Target, an ImmA/IrrE family metallo-endopeptidase from Dielma fastidiosa: MKFKDIINTVLELDCFDAYCLADRLGIDLVYDNDMLQNEPAKLVCLPKHTMLYLNETLGTEEEYLIYHEIGHYVLHSDQGINKLFNNRRLEYEANMFASLCLVHADLTADYYSMYLISKGVPQKIALDFHEAIYQYKQTELFGDCWKILEC

Starting design, a 94-residue minibinder: MSEEELDEERKKRLTKKFRRIQQRLREVDSEMEKAQKAMDSGDYDEKTEEEYDEAEEKRERILNEEMEEFADEYAEFLDSKGGRRRRRRRRRRR

Modelled complex:
Amino acid sequence: MKFKDIINTVLELDCFDAYCLADRLGIDLVYDNDMLQNEPAKLVCLPKHTMLYLNETLGTEEEYLIYHEIGHYVLHSDQGINKLFNNRRLEYEANMFASLCLVHADLTADYYSMYLISKGVPQKIALDFHEAIYQYKQTELFGDCWKILEC
Amino acid sequence: MSEEELDEERKKRLTKKFRRIQQRLREVDSEMEKAQKAMDSGDYDEKTEEEYDEAEEKRERILNEEMEEFADEYAEFLDSKGGRRRRRRRRRRR
């Protein structure tokens, strides 16, 4: 999935509150450490139930974690629940989705990394997001130039 | 036995059931992944495809029957205990 497609998905959802978005999507937030095994969050997506188990003592990172799991729900529903944890590309996509949600898809800023880190996003992911935005902006500005040069 | 002790015992049984179901799902996903890798490499036969299909059917049974039953039981436990308000219903409409 291209980064542009993730941007469009976030824009279509048009929600600035992770708790509200979960509610709109029918995802039950359940704070229960016993359902977790050294994980801060776990999504269980079933035909009649969709539950997001959350650690009871999460701090500032809670919103990011909710958005990350919503990213899997929205972007990766076709690929089954358990396969999501073993796929680096799917995790990258969920990370980019969550980062976009945190910045409310505002692509006009020069730097996002410190803001995302302050929201509990791991440094590597914040840097990955910075790079994704940079590449996206370059593609939008110069995207058609090399097509002319390629024969 | 106090109500608190009964709730704790019920919670322990639900937790154990959940973990058992999750372990079975991981095992089935491993079987599917192994079969998929063989098919992707091109070194496979009809038995490999059958193994993938059998694992996929088992996965569907576990999710649609066992995990759904667990989810119902867990919801009933939360209702009897007066769980957090934010999650008072598993689904919402509006």
């Amino acid at each position: 999935m291209k980064f542009k497609d993730i941007i469009n998905t976030v824009l279509e959802l048009d929600c600035f509150d992770a708790y509200c978005l979960a509610d709109r999507l029918g995802i039950d937030l359940v704070y229960d450490n016993d359902m977790l095994q050294n994980e801060p969050a776990k999504l269980v997506c079933l035909p009649k139930h969709t539950m997001l188990y959350l650690n009871e003592t999460l701090g500032t990172e809670e919103e990011y974690l909710i958005y990350h799991e919503i990213g899997h729900y929205v972007l990766h529903s076709d690929q089954g629940i358990n396969k999501l944890f073993n796929n680096r590309r799917l995790e990258y996509e969920a990370n980019m989705f969550a980062s976009l949600c945190l910045v409310h898809a505002d692509l006009t800023a020069d730097y996002y990394s410190m803001y995302l880190i302050s929201k509990g996003v791991p440094q590597k992911i914040a840097l990955d997001f910075h790079e994704a935005i940079y590449q996206y902006k370059q593609t939008e500005l110069f995207g058609d130039c090399w097509k002319i040069l390629e024969c | 036995m106090s109500e608190e002790e009964l709730d704790e015992e019920r919670k322990k049984r639900l937790t154990k059931k959940f973990r058992r179901i999750q372990q079975r799902l991981r095992e089935v996903d491993s079987e599917m992944e192994k079969a998929q890798k063989a098919m992707d490499s091109g070194d496979y036969d009809e038995k490999t495809e059958e193994e993938y299909d059998e694992a996929e059917e088992k996965r569907e049974r576990i999710l649609n029957e066992e995990m759904e039953e667990f989810a119902d039981e867990y919801a009933e436990f939360l209702d009897s205990k007066g769980g957090r308000r934010r999650r008072r219903r598993r689904r919402r409409r509006r």

The binder meets the target mainly through two helices. Helix 1 faces target Asp32, Asp34 and Met35, while helix 2 runs past strand residue Val30 and the loop from Leu46 to His49. All structures and binding effects here are predictions, not measurements, and may be mistaken. Each variant is compared with the working design, the best so far, which begins as the starting sequence.

## Variant 1: two sites in helix 2

Q: What does Y52D/L78F do to the starting design?

A: It is predicted to be deleterious, and the complex cannot be placed reliably. Binder Tyr52 only grazes target Lys83, and binder Leu78 has no stable partner, so these contacts explain little and neither mutation can be singled out.

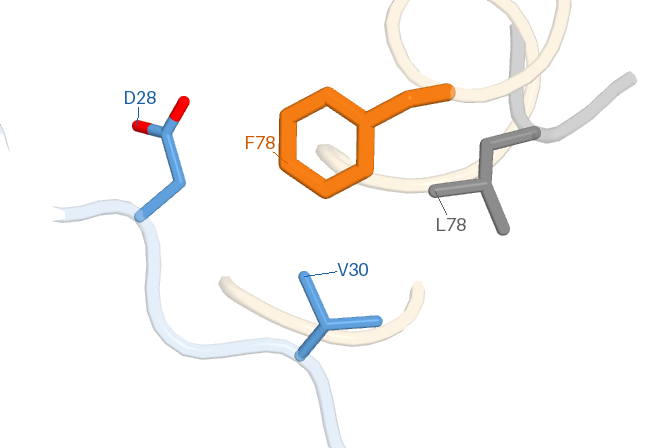
L78F near target Asp28 and Val30, with the old side chain gray, the new one orange and target residues blue. The close-ups each come from a single predicted structure, whose polar contacts are dashed; only those that persist from model to model count as bonds in the text.

## Variant 2: helix 1 and the tail

Q: How does F18H/G83A compare?

A: It is far superior by the score and becomes the working design. Binder Phe18 lies against target Met35, Lys42 and Tyr53; the smaller, more polar histidine keeps only Met35. Binder position 83 makes no lasting contact either way. The binder shifts, bringing its Tyr74 onto target Met35 and its Leu78 onto Val30, while its Glu68 leaves Leu46. A smaller ring may let helix 2 settle against these nonpolar residues, but neither mutation is tested alone.

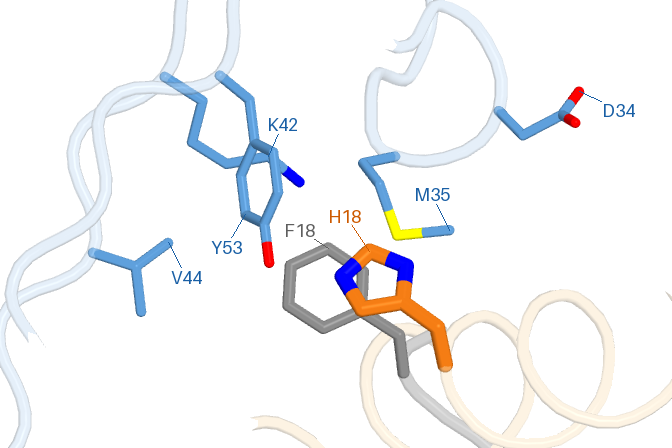
F18H with target Asp34, Met35, Lys42, Val44 and Tyr53.

## Variant 3: a shorter acid

Q: Can E68D stand in for the glutamate?

A: The calculation strongly disfavors it and finds no dependable binding mode. Binder Glu68 in helix 2 rests on target Lys48 and hydrogen-bonds to its backbone. Aspartate keeps the charge but is one methylene shorter, so it probably cannot reach as well.

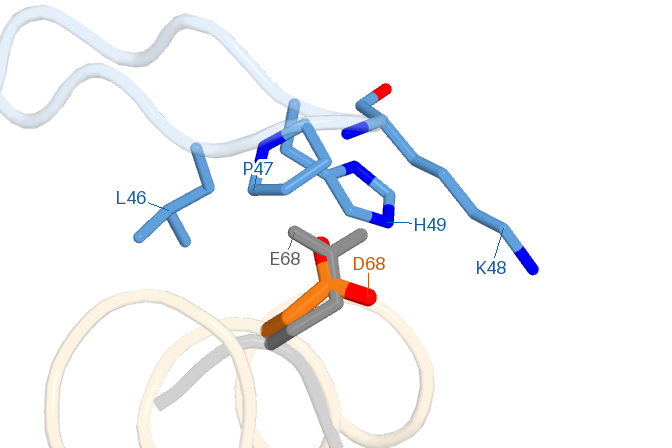
E68D laid onto the earlier pose, beside target Leu46, Pro47, Lys48 and His49.

## Variant 4: one site in each helix

Q: What follows from R19H/A71V?

A: The pair is predicted to be strongly deleterious. Binder Arg19 scarcely meets target Asp34, whereas His19 hydrogen-bonds to that residue's backbone and to Gln37. Binder Ala71 touches target His49, and valine adds Leu46 and Met51. The pose moves, making new contacts elsewhere but separating binder Leu78 from target Val30. Extra contacts need not mean a better fit.

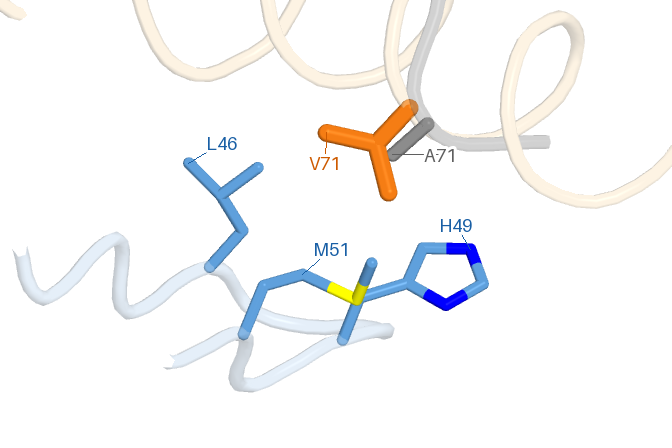
A71V among target Leu46, His49 and Met51.

## Variant 5: an amide and a leucine

Q: How does D29N/Y74L fare?

A: It is far inferior by the score, with no trustworthy pose. Binder Asp29 in helix 1 touches target Leu84. Binder Tyr74 in helix 2 covers target Val30, Met35, Met51 and Tyr53 and hydrogen-bonds to Asp32. Leucine offers neither the broad ring nor the hydroxyl, a plausible cost, although the lost charge at 29 may also matter.

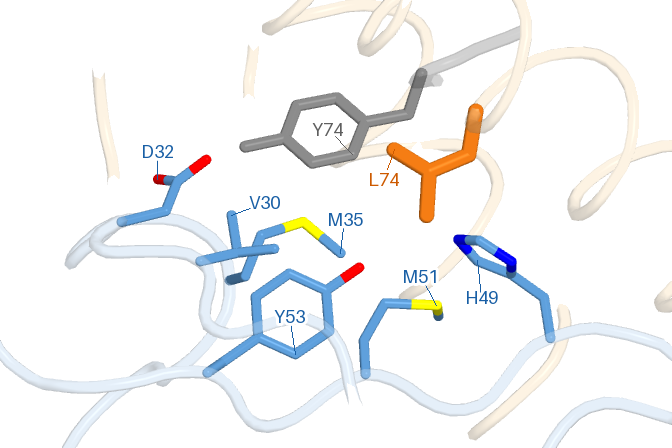
Y74L facing target Val30, Asp32, Met35, Met51 and Tyr53.

## Variant 6: position 19 alone

Q: What does R19H do by itself?

A: It is predicted to be neutral and is not kept. Binder His19 again bonds to the backbone of target Asp34 and touches Gln37, and binder Leu78 again loses target Val30. This points to A71V as the main liability in variant 4, at least alongside His19. Its branched side chain may crowd a close approach to the target.

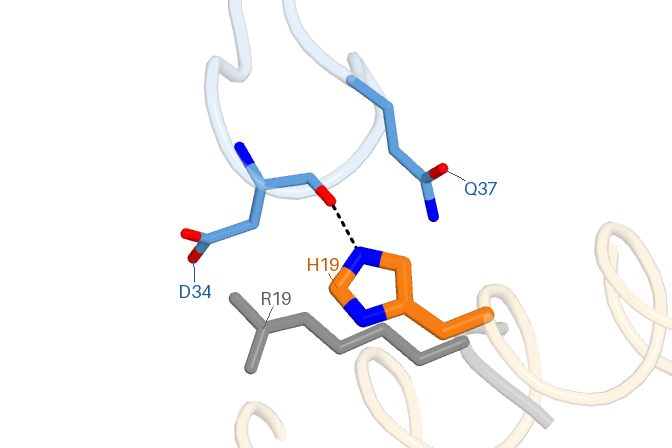
R19H beside target Asp34 and Gln37.

## Variant 7: an aromatic at 11

Q: How is K11Y received?

A: It is heavily disfavored by the calculation, and the binder's placement becomes uncertain. Binder Lys11 in helix 1 forms salt bridges with target Asp32 and Asp34. Tyrosine gives up the positive charge, which this version of the interface may depend on.

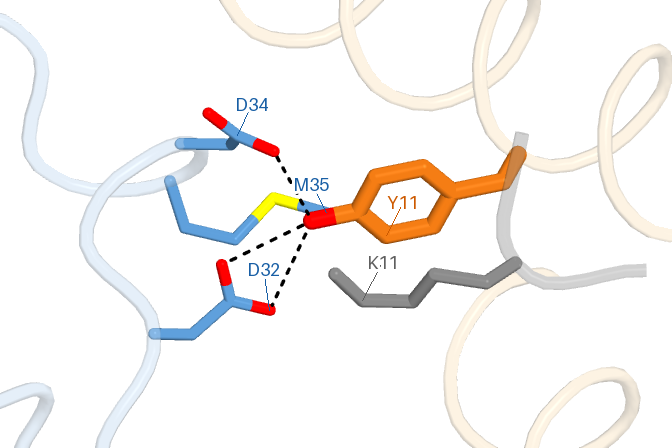
K11Y near target Asp32, Asp34 and Met35.

## Variant 8: helix 2 and the tail

Q: What is the effect of L63A/R86L?

A: A large deleterious effect is predicted, with no convincing complex. Binder Leu63 sits against target Leu46 and Asn82, while binder Arg86 has no regular partner. Trimming the leucine's nonpolar surface is the likelier cause, but the pair does not establish that.

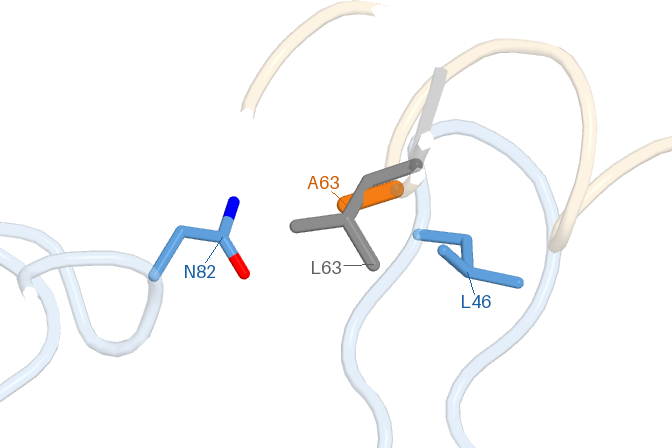
L63A laid onto the earlier pose, with target Leu46 and Asn82.

## Variant 9: a lysine at 71

Q: Where does A71K rank?

A: It is much inferior by the score and gives no reliable pose. Binder Ala71 lies against target His49, where a long, charged side chain probably has no room. With the valine result, this suggests that position 71 should stay small.

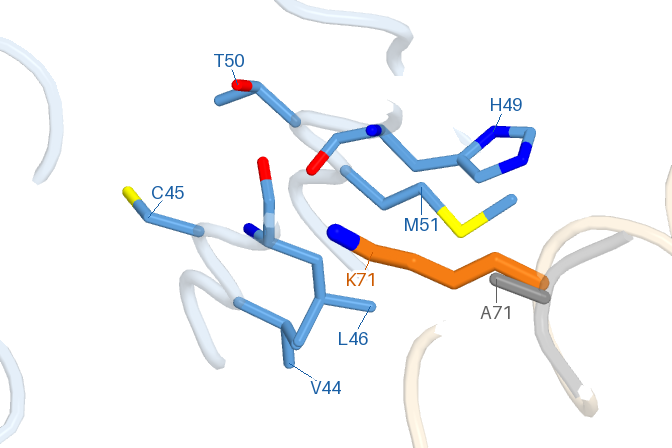
A71K laid onto the earlier pose, near target Val44, Leu46, His49 and Met51.

## Variant 10: a methionine at 29

Q: Binder position 29 faces a target leucine, so what does D29M do?

A: The calculation disfavors it sharply, and no clear binding mode emerges. Methionine might seem a natural partner for target Leu84, yet the short, charged aspartate does better. Its contact with that leucine does not explain why.

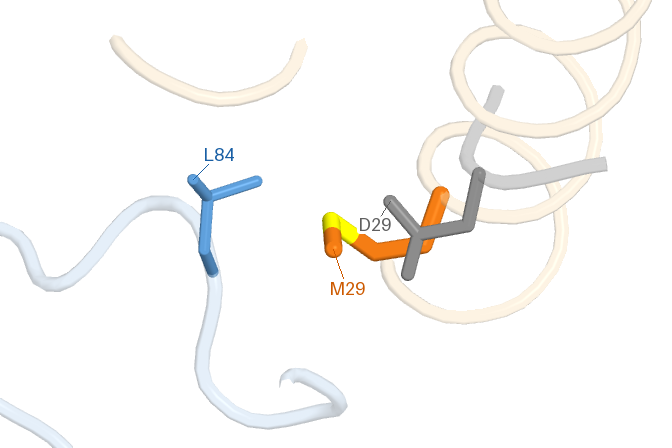
D29M next to target Leu84.

## Variant 11: replacing two basic residues

Q: How does K37Y/R59M perform?

A: It is predicted to be beneficial and becomes the working design. Binder position 37 stays clear of the target. In helix 2, binder Arg59 hydrogen-bonds to the backbone of target Asn82, whereas Met59 lies against Lys83, perhaps suiting it better by removing a like charge. The pose shifts: binder Met32 meets target Lys83, and binder Asp29 touches Phe85 and bonds to its backbone. Methionine could not make that bond, which may bear on variant 10. The gain belongs to the pair, since neither mutation is isolated.

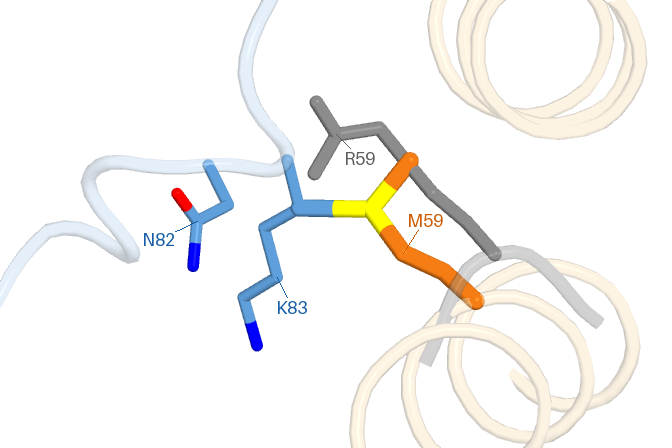
R59M beside target Asn82 and Lys83.

## Variant 12: a leucine at 75

Q: What does A75L bring?

A: It is superior by the score and joins the working design. Binder Ala75 hardly reaches target His49, but leucine rests on both His49 and Met51. It appears to fill spare room with nonpolar surface, just one helical turn from position 71, where larger residues fare badly.

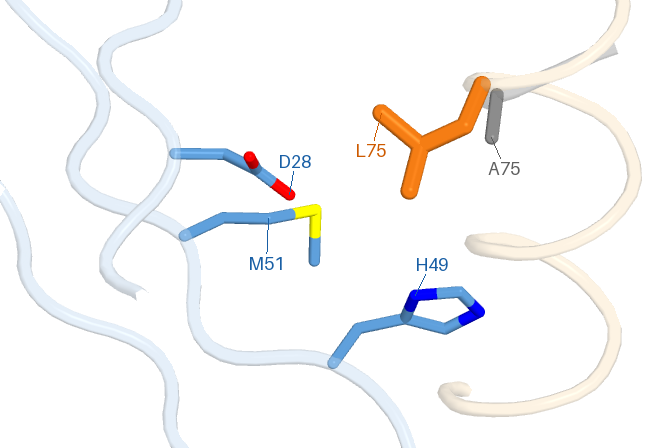
A75L with target Asp28, His49 and Met51.

## Variant 13: two acids in helix 1

Q: What happens with K11D/M32E?

A: The pair is predicted to be severely deleterious, leaving the pose unresolved. Binder Lys11 pairs with target Asp32 and Asp34, which would likely repel an aspartate. Binder Met32 leans on target Lys83 and Phe85, and glutamate is a poor match for the phenyl ring. Either mutation could be responsible.

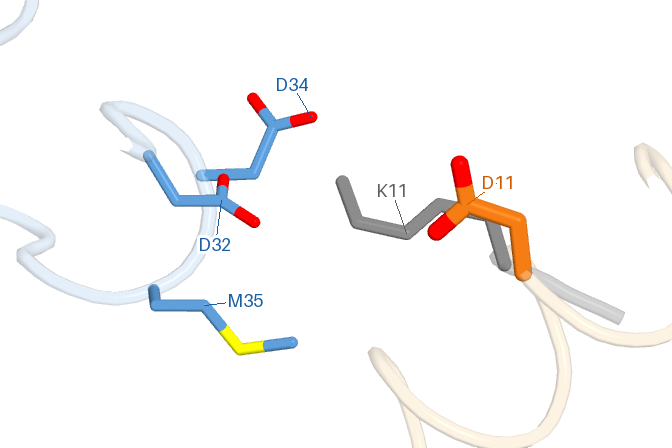
K11D facing target Asp32, Asp34 and Met35.

## Variant 14: position 11 revisited

Q: What does K11Y do in the current working design?

A: This time it is predicted to be neutral, and Lys11 stays. Binder Tyr11 replaces the salt bridges with hydrogen bonds to target Asp32 and Asp34, and also packs against Asp34. The same mutation costs heavily in variant 7, so the contacts gained since then may make the charge dispensable.

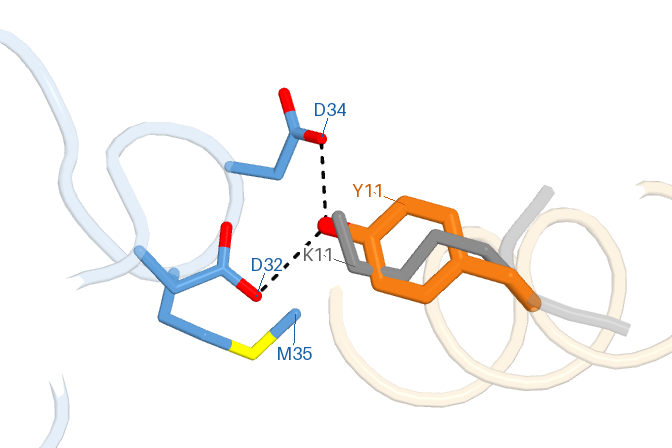
K11Y in the updated design, with target Asp32, Asp34 and Met35.

## Variant 15: an aromatic at 15

Q: And T15Y, one turn along?

A: It is disfavored by the calculation. Binder Thr15 touches target Asp34; tyrosine keeps that contact, adds Met35 and hydrogen-bonds to Asp32. However, binder Lys11 loses both salt bridges. The ring seems to displace the lysine without fully compensating for it.

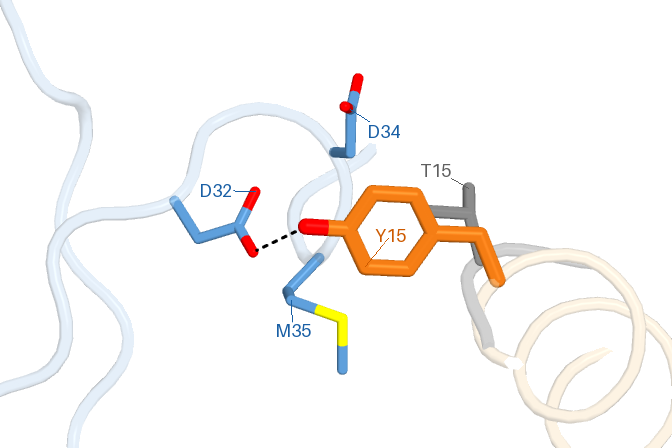
T15Y against target Asp32, Asp34 and Met35.

## Variant 16: a phenylalanine in the tail

Q: Does R84F make a difference?

A: It is about level by the score and is not adopted. Binder Arg84 has no persistent contact, while phenylalanine reaches target Asp28. A nonpolar ring against an acidic residue probably offers little.

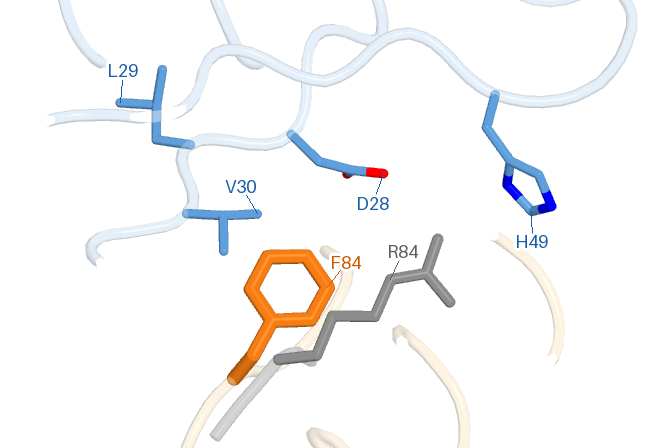
R84F near target Asp28, Leu29, Val30 and His49.

## Variant 17: a proline at 68

Q: How does E68P turn out?

A: It is strongly disfavored by the calculation, with no credible docking. Proline cannot reproduce binder Glu68's hydrogen bond to the backbone of target Lys48, and it may also bend helix 2. As with aspartate, the glutamate's reach is lost.

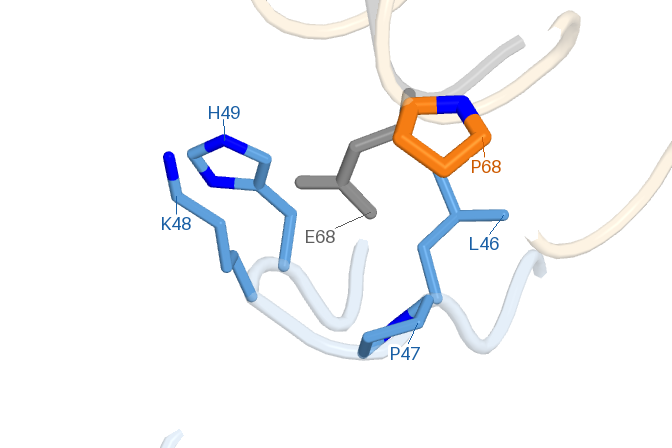
E68P laid onto the earlier pose, beside target Leu46, Pro47, Lys48 and His49.

## The resulting design

The best design is variant 12, carrying F18H/K37Y/R59M/G83A/A75L: MSEEELDEERKKRLTKKHRRIQQRLREVDSEMEKAQYAMDSGDYDEKTEEEYDEAEEKMERILNEEMEEFADEYLEFLDSKGARRRRRRRRRRR

It is far superior to the start by the score, and its interface is predicted with confidence.

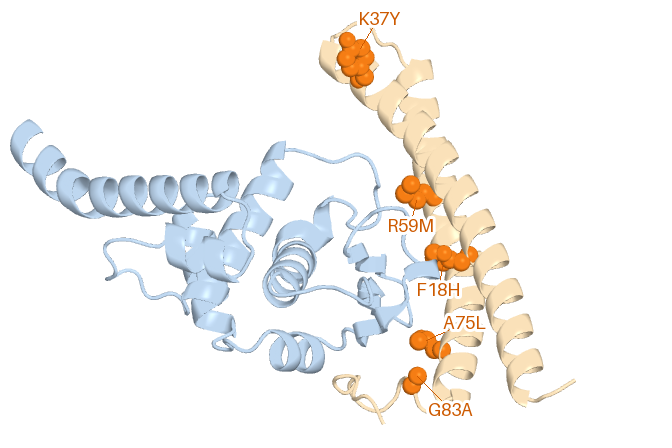
The whole final complex, with the target pale blue, the binder pale orange and side chains that differ from the start as orange spheres.

## What this target wants

The predictions favor a largely nonpolar face on binder helix 2. Tyr74 spans target Val30, Met35 and Tyr53 while bonding to Asp32, Leu75 covers His49 and Met51, and Leu63 meets Leu46. Of these, only the gain from Leu75 is isolated. Binder position 71 does best small, and position 68 as a glutamate long enough to reach the backbone of target Lys48.

At target Asp32 and Asp34, the calculation favors lysine at binder position 11, with tyrosine tolerated only in the later design, and a compact threonine at 15. Binder His18 against target Met35 and binder Met59 against target Lys83 each come from a favored pair. Along target Lys83 to Phe85, the preferred binder residues are Asp29, bonding to the backbone, and nonpolar Met32.

The predictions argue against bulk at binder positions 15 and 71, aspartate or proline at 68, methionine at 29 and, less certainly, an acid at 11. New contacts from binder positions 19 and 84 bring no computed gain.